# Mutating a nanobody against the quinol monooxygenase YgiN

The target is YgiN from Paenibacillus: MIIIHAELVIDSAHREAFLEKARATVEATLREEGNLGYKLYEDADRPNTFLFVEKWASKEAIDLHGKSEYFTSFFAAASGWLQAPFKPEIFVVQAPAQ

The starting nanobody is: QVQLQESGGGLVQAGGSLRLSCAASGRTDGLLAMGWFRQAPGTEREFVAAIIRSSGSAYYADSVKGRFTISIDKAKNTVYLQMNSLKPEDTAVYYCAAHLLNSTYDPWAYWGQGTQVTVSS

Residues are numbered sequentially along each chain, without an antibody numbering scheme. All structures and outcomes here come from computation, and none from experiment.

The site centres on the target's largely helical stretch from Ile62 to Gly80. The nanobody's CDR3 places Tyr105 among target Ile4, Glu54, Ile62 and Pro88, with neighbouring residues lying along that stretch. CDR2 covers target Glu69, Thr72, Ser73, Ala76 and Ala77. From the framework, Phe47 rests on target Ser79 and Gly80, and Asp62 hydrogen-bonds to target His14.

Each variant is compared with the parent sequence, meaning the best design so far.

## L32V and Y105D

The L32V, Y105D variant is a poorer predicted binder. In CDR1, Leu32 touches target Lys67 and Thr72, whereas the shorter valine reaches only Thr72. Asp105 gives up the tyrosine's contacts, including a hydrogen bond to target Glu54, and touches Ile90 instead. A small carboxylate probably suits this mostly hydrophobic, partly acidic pocket badly.

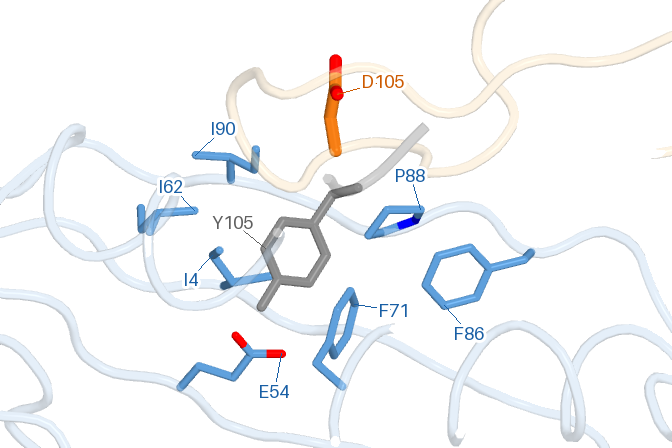
Y105D with target Ile4, Glu54, Ile62 and Ile90, showing the old side chain in gray, the new in orange and the target in blue. Dashes in these pictures mark polar contacts in a single prediction; only those that persist from model to model count as bonds in the text.

## I52H and T104Y

Together, I52H and T104Y are predicted to be severely damaging. In the parent, CDR2's Ile52 lies against target Thr72 and Ser73, and CDR3's Thr104 against Gly66 and Phe71. The variant cannot be placed reliably, so its contacts are unknown. Either ring may be awkward so close to the helical surface.

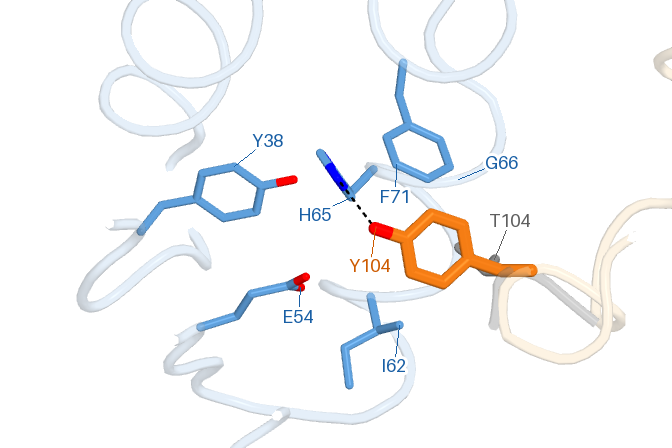
T104Y with target Ile62, His65, Gly66 and Phe71.

## S54Y and Y105T

With S54Y and Y105T, the nanobody comes out far behind in the prediction. No dependable binding mode emerges. Ser54 in CDR2 originally hydrogen-bonds to target Glu69, and Tyr105 to Glu54. Threonine keeps a hydroxyl but is probably too short to fill the tyrosine's pocket or reach its partner.

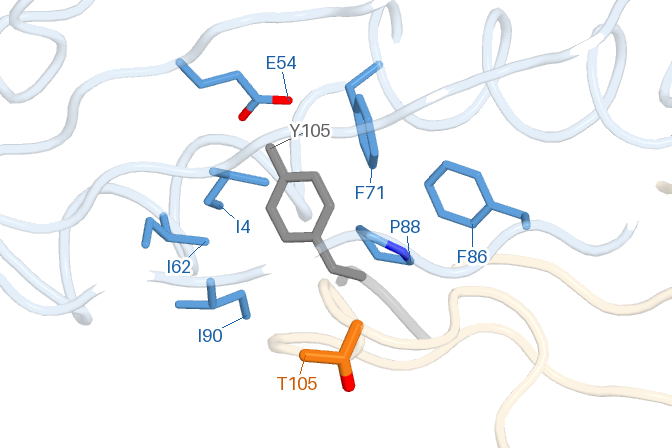
Y105T with target Ile4, Glu54, Ile62 and Pro88.

## A50F and L101V

The variant carrying A50F and L101V is far inferior by the score. Ala50 in CDR2 only grazes target Ala76, while Leu101 in CDR3 leans on Asp63 and Lys67. The modelled complex is too uncertain to show new contacts. Phenylalanine may crowd the interface, or valine may fall short of the target.

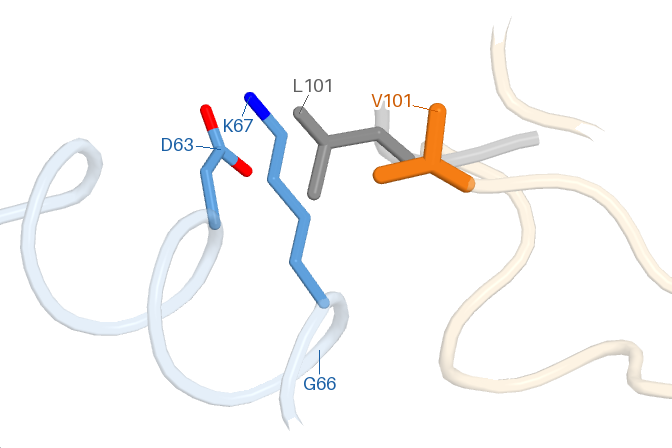
L101V with target Asp63, Gly66 and Lys67.

## L32N and Y105I

L32N with Y105I gives a poorer predicted binder. Asn32 trades the leucine's contacts for a hydrogen bond to the backbone of target Gly66. Ile105 touches target Pro88 and Ile90 but loses Ile4, Glu54 and Ile62, and nanobody Ser54 lets go of Glu69. The new hydrogen bond apparently cannot offset these losses.

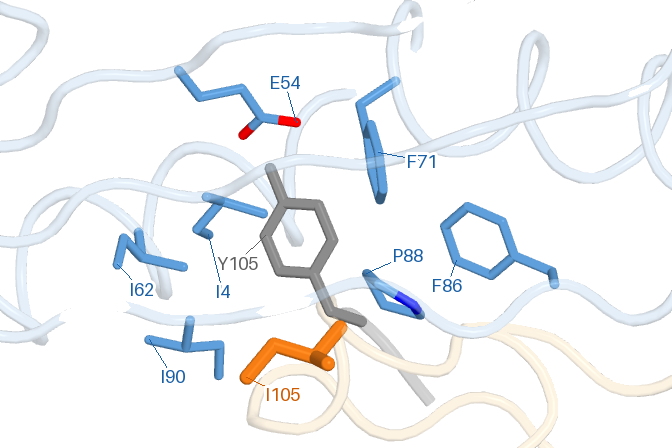
Y105I with target Glu54, Ile62, Pro88 and Ile90.

## L32V and S55D

Combining L32V with S55D is predicted to be highly damaging. This time Val32 keeps contact with both target Lys67 and Thr72. In CDR2, however, Ser55's hydrogen bond to target Glu69 gives way to an aspartate near that same negative charge, making repulsion the likely cause. Nanobody Tyr105 also loses target Glu54, although Tyr59 gains a hydrogen bond to Ser73.

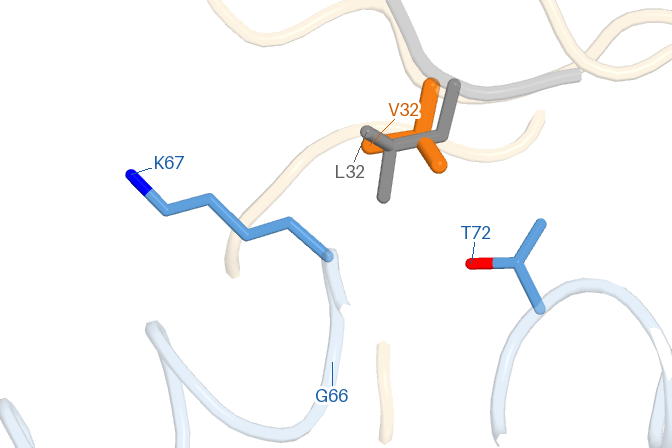
L32V with target Gly66, Lys67 and Thr72.

## S54Q and L101K

The pair S54Q and L101K is predicted to be tolerated, finishing about level with the parent, which is retained. Gln54 makes no lasting contact, which suggests that Ser54's hydrogen bond to target Glu69 is dispensable. Lys101 still lies along target Lys67, perhaps through its hydrocarbon stem, but no longer touches Asp63 despite their opposite charges.

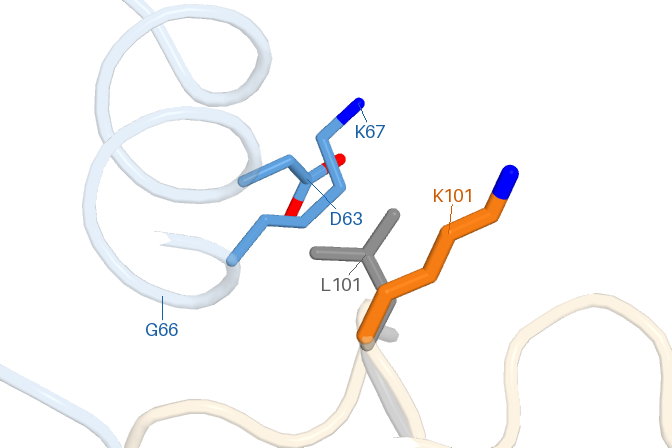
L101K with target Asp63, Gly66 and Lys67.

## L101R and W108K

A much poorer predicted binder results from L101R and W108K. The parent's Leu101 meets target Asp63 and Lys67, and its Trp108, also in CDR3, hydrogen-bonds to Ser79. The variant has no trustworthy placement. Since a positive charge at 101 is tolerated in the previous variant, losing the tryptophan is the likelier problem.

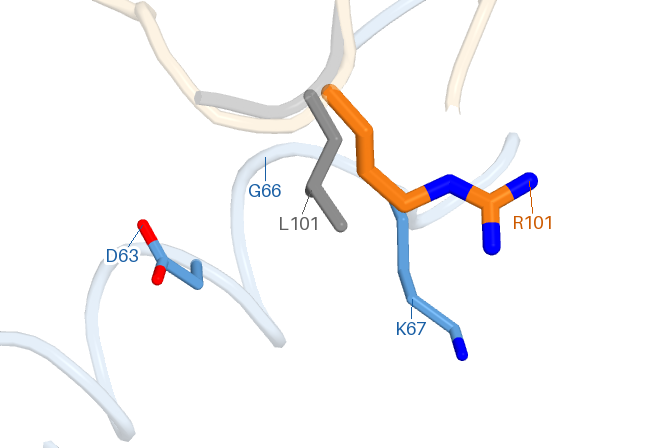
L101R, overlaid on the parent's pose, with target Asp63, Gly66 and Lys67.

## S54R and Y105W

S54R plus Y105W falls far behind in the prediction. Arginine could in principle replace the serine's bond to target Glu69 with a salt bridge, but no convincing complex forms to show one. Tryptophan is wider than tyrosine and lacks its hydroxyl, so it may fit poorly between target Ile4, Glu54 and Ile62.

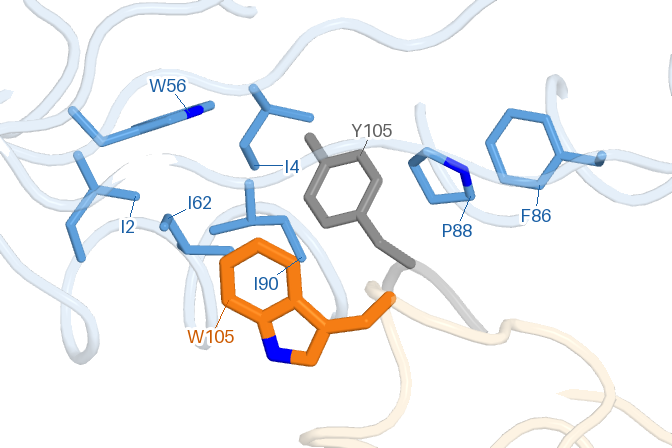
Y105W with target Ile4, Trp56, Ile62 and Pro88.

## P107Y and W108Y

By the score, the P107Y, W108Y variant is greatly inferior. Pro107 in CDR3 originally sits against target Phe75 and Phe86, beside Trp108's hydrogen bond to Ser79. The variant's position is unresolved. It may suffer from losing the indole, or from bringing a hydroxyl into a hydrophobic patch.

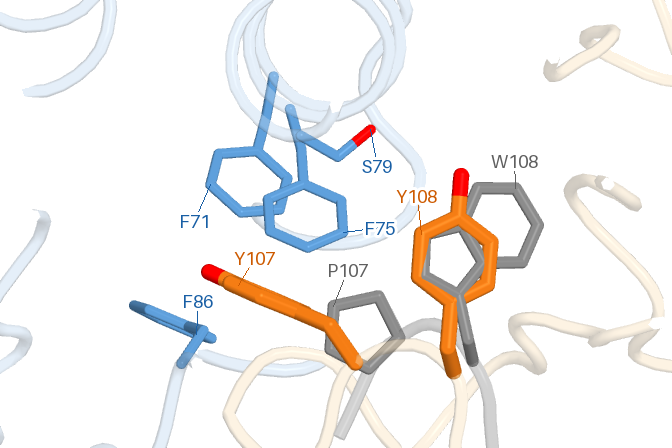
P107Y and W108Y with target Phe71, Phe75, Ser79 and Phe86.

## L32E and Y105L

The L32E, Y105L variant comes out behind in the prediction. Glu32 stays against target Lys67 but loses Thr72, while nanobody His99 gains a hydrogen bond to the Gly66 backbone. Leu105 reaches target Ile4, Pro88 and Ile90, yet misses Ile62 and Glu54. Hydrophobic bulk alone seems insufficient in this pocket.

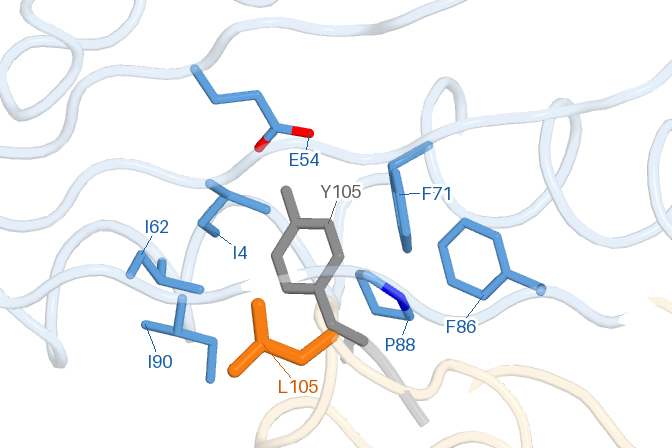
Y105L with target Ile4, Glu54, Pro88 and Ile90.

## A50L and T104L

Introducing A50L and T104L is predicted to do heavy damage. Both mutations enlarge small residues, Ala50 near target Ala76 and Thr104 against Gly66 and Phe71. Crowding is plausible, as with the earlier rings at these positions, but the model is too unsure of the arrangement to confirm it.

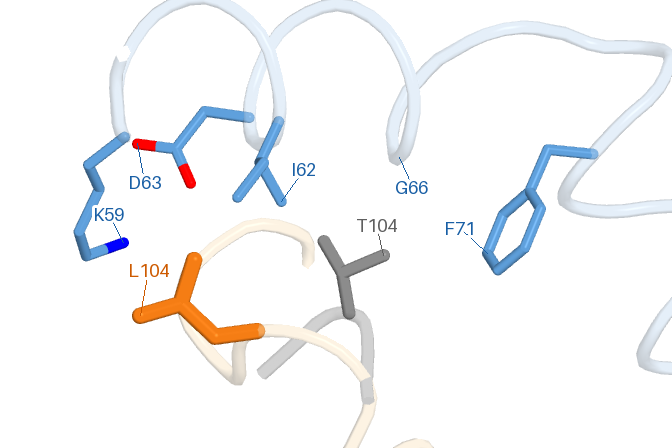
T104L, overlaid on the parent's pose, with target Ile62, Asp63, Gly66 and Phe71.

## Y59F and L101W

The Y59F, L101W variant is a better predicted binder and becomes the parent sequence. Phe59 in CDR2 covers target Ser73, Ala76 and Ala77 just as tyrosine does, and Trp101 keeps the leucine's partners, Asp63 and Lys67. Nanobody Leu32 loses target Thr72. The contacts alone do not explain the gain. The indole may bury more surface, or the alanines may prefer a ring without a hydroxyl.

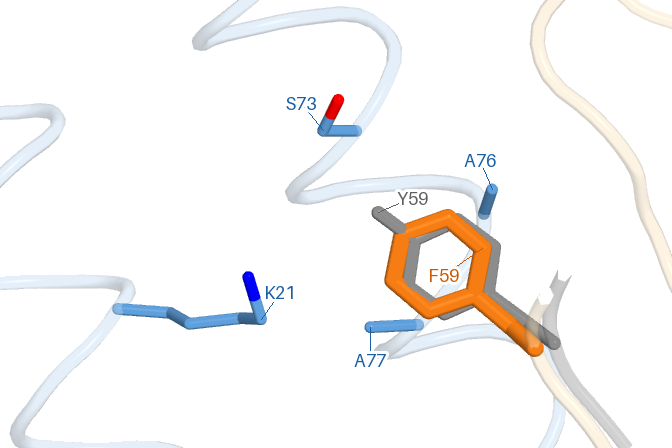
Y59F with target Lys21, Ser73, Ala76 and Ala77.

## T104S and W108K

Against the new parent, T104S with W108K is far inferior by the score. Thr104 nestles against target Ile62, Gly66 and Phe71, whereas Ser104 merely brushes Ile90. Lys108 lacks the tryptophan's hydrogen bond to target Ser79 and hardly reaches Phe75. The whole nanobody shifts, pulling its Phe47 off target Ser79 and Gly80 and bringing its Glu44 near the like-charged target Asp11. One or both original residues probably help hold the orientation.

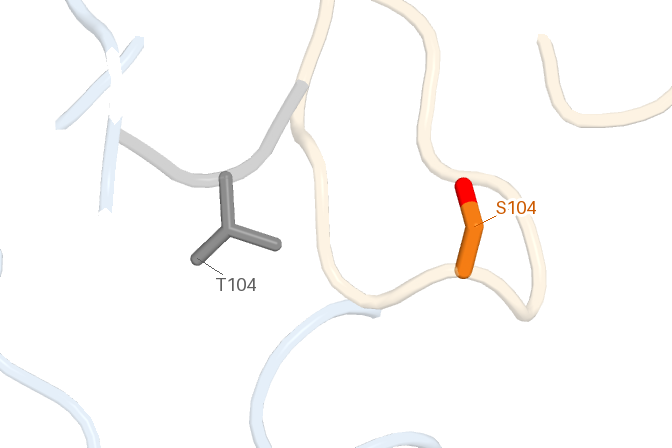
T104S, with the parent overlaid on the new pose and no target residue near enough to draw.

## I52L and P107F

I52L and P107F are together predicted to be advantageous, and both pass into the parent sequence. Leu52 preserves the isoleucine's contacts with target Thr72 and Ser73. Phe107 leaves target Phe86 but keeps Phe75 and adds Phe71, Thr72 and Ala76. Nanobody Tyr105 also gains a hydrogen bond to target Trp56. The ring's broader hydrophobic contact is a likely source of the gain, though neither mutation is tested alone.

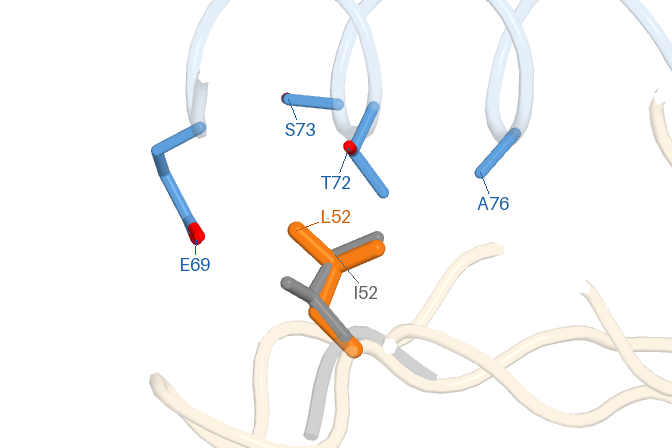
I52L with target Glu69, Thr72, Ser73 and Ala76.

## L52F and F59Y

With L52F and the reversion F59Y, the variant is a much poorer predicted binder. The parent's Leu52 lies on target Thr72 and Ser73 and its Phe59 on Ser73, Ala76 and Ala77, but the variant finds no credible position. Tyrosine at 59 fits in the starting complex, so suspicion falls on a ring at 52 being too bulky.

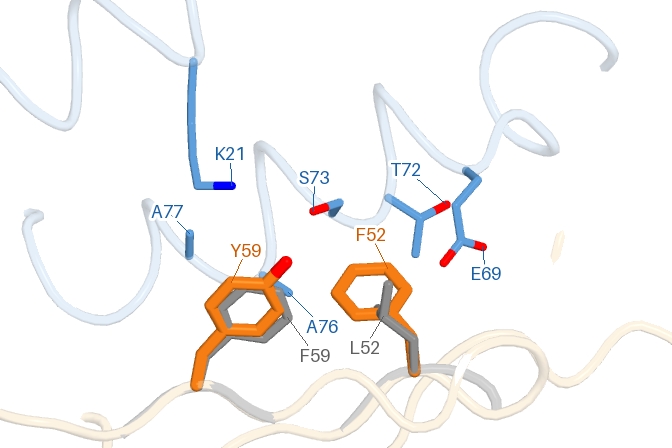
L52F and F59Y, overlaid on the parent's pose, with target Thr72, Ser73, Ala76 and Ala77.

## The final design

The best design carries I52L, Y59F, L101W and P107F. It comes out far ahead of the start in the prediction, with a confidently modelled interface.

Its sequence is: QVQLQESGGGLVQAGGSLRLSCAASGRTDGLLAMGWFRQAPGTEREFVAAILRSSGSAFYADSVKGRFTISIDKAKNTVYLQMNSLKPEDTAVYYCAAHLWNSTYDFWAYWGQGTQVTVSS

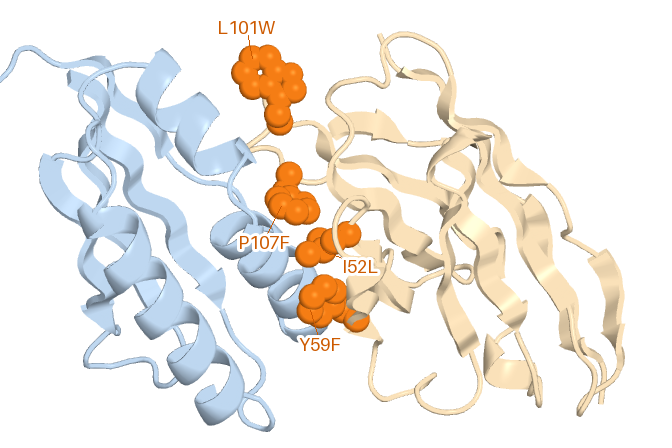
The final complex, with the target in pale blue, the nanobody in pale orange and the mutated side chains as orange spheres.

## What this target wants from a binder

Because mutations come in pairs, each preference is an inference. The predictions favor an aromatic-rich CDR3. Tyr105 fills the pocket of target Ile4, Ile62, Pro88 and Ile90 while hydrogen-bonding to Glu54 and Trp56, and every variant replacing it falls behind. Phe107 suits the patch around target Phe71 and Phe75, Trp101 covers Asp63 and Lys67, and Trp108 bonds to Ser79. Position 104 does best as a compact threonine against target Gly66.

In CDR2, the predictions favor a small residue at 50, an aliphatic one at 52, phenylalanine at 59 and a neutral hydrogen-bond donor at 55. Framework Phe47 and Asp62 complete the interface at target Ser79, Gly80 and His14. The changes to avoid, on this computed evidence, are rings at 52, extra bulk at 50 or 104, a negative charge beside target Glu69, and the loss of nanobody Tyr105 or Trp108.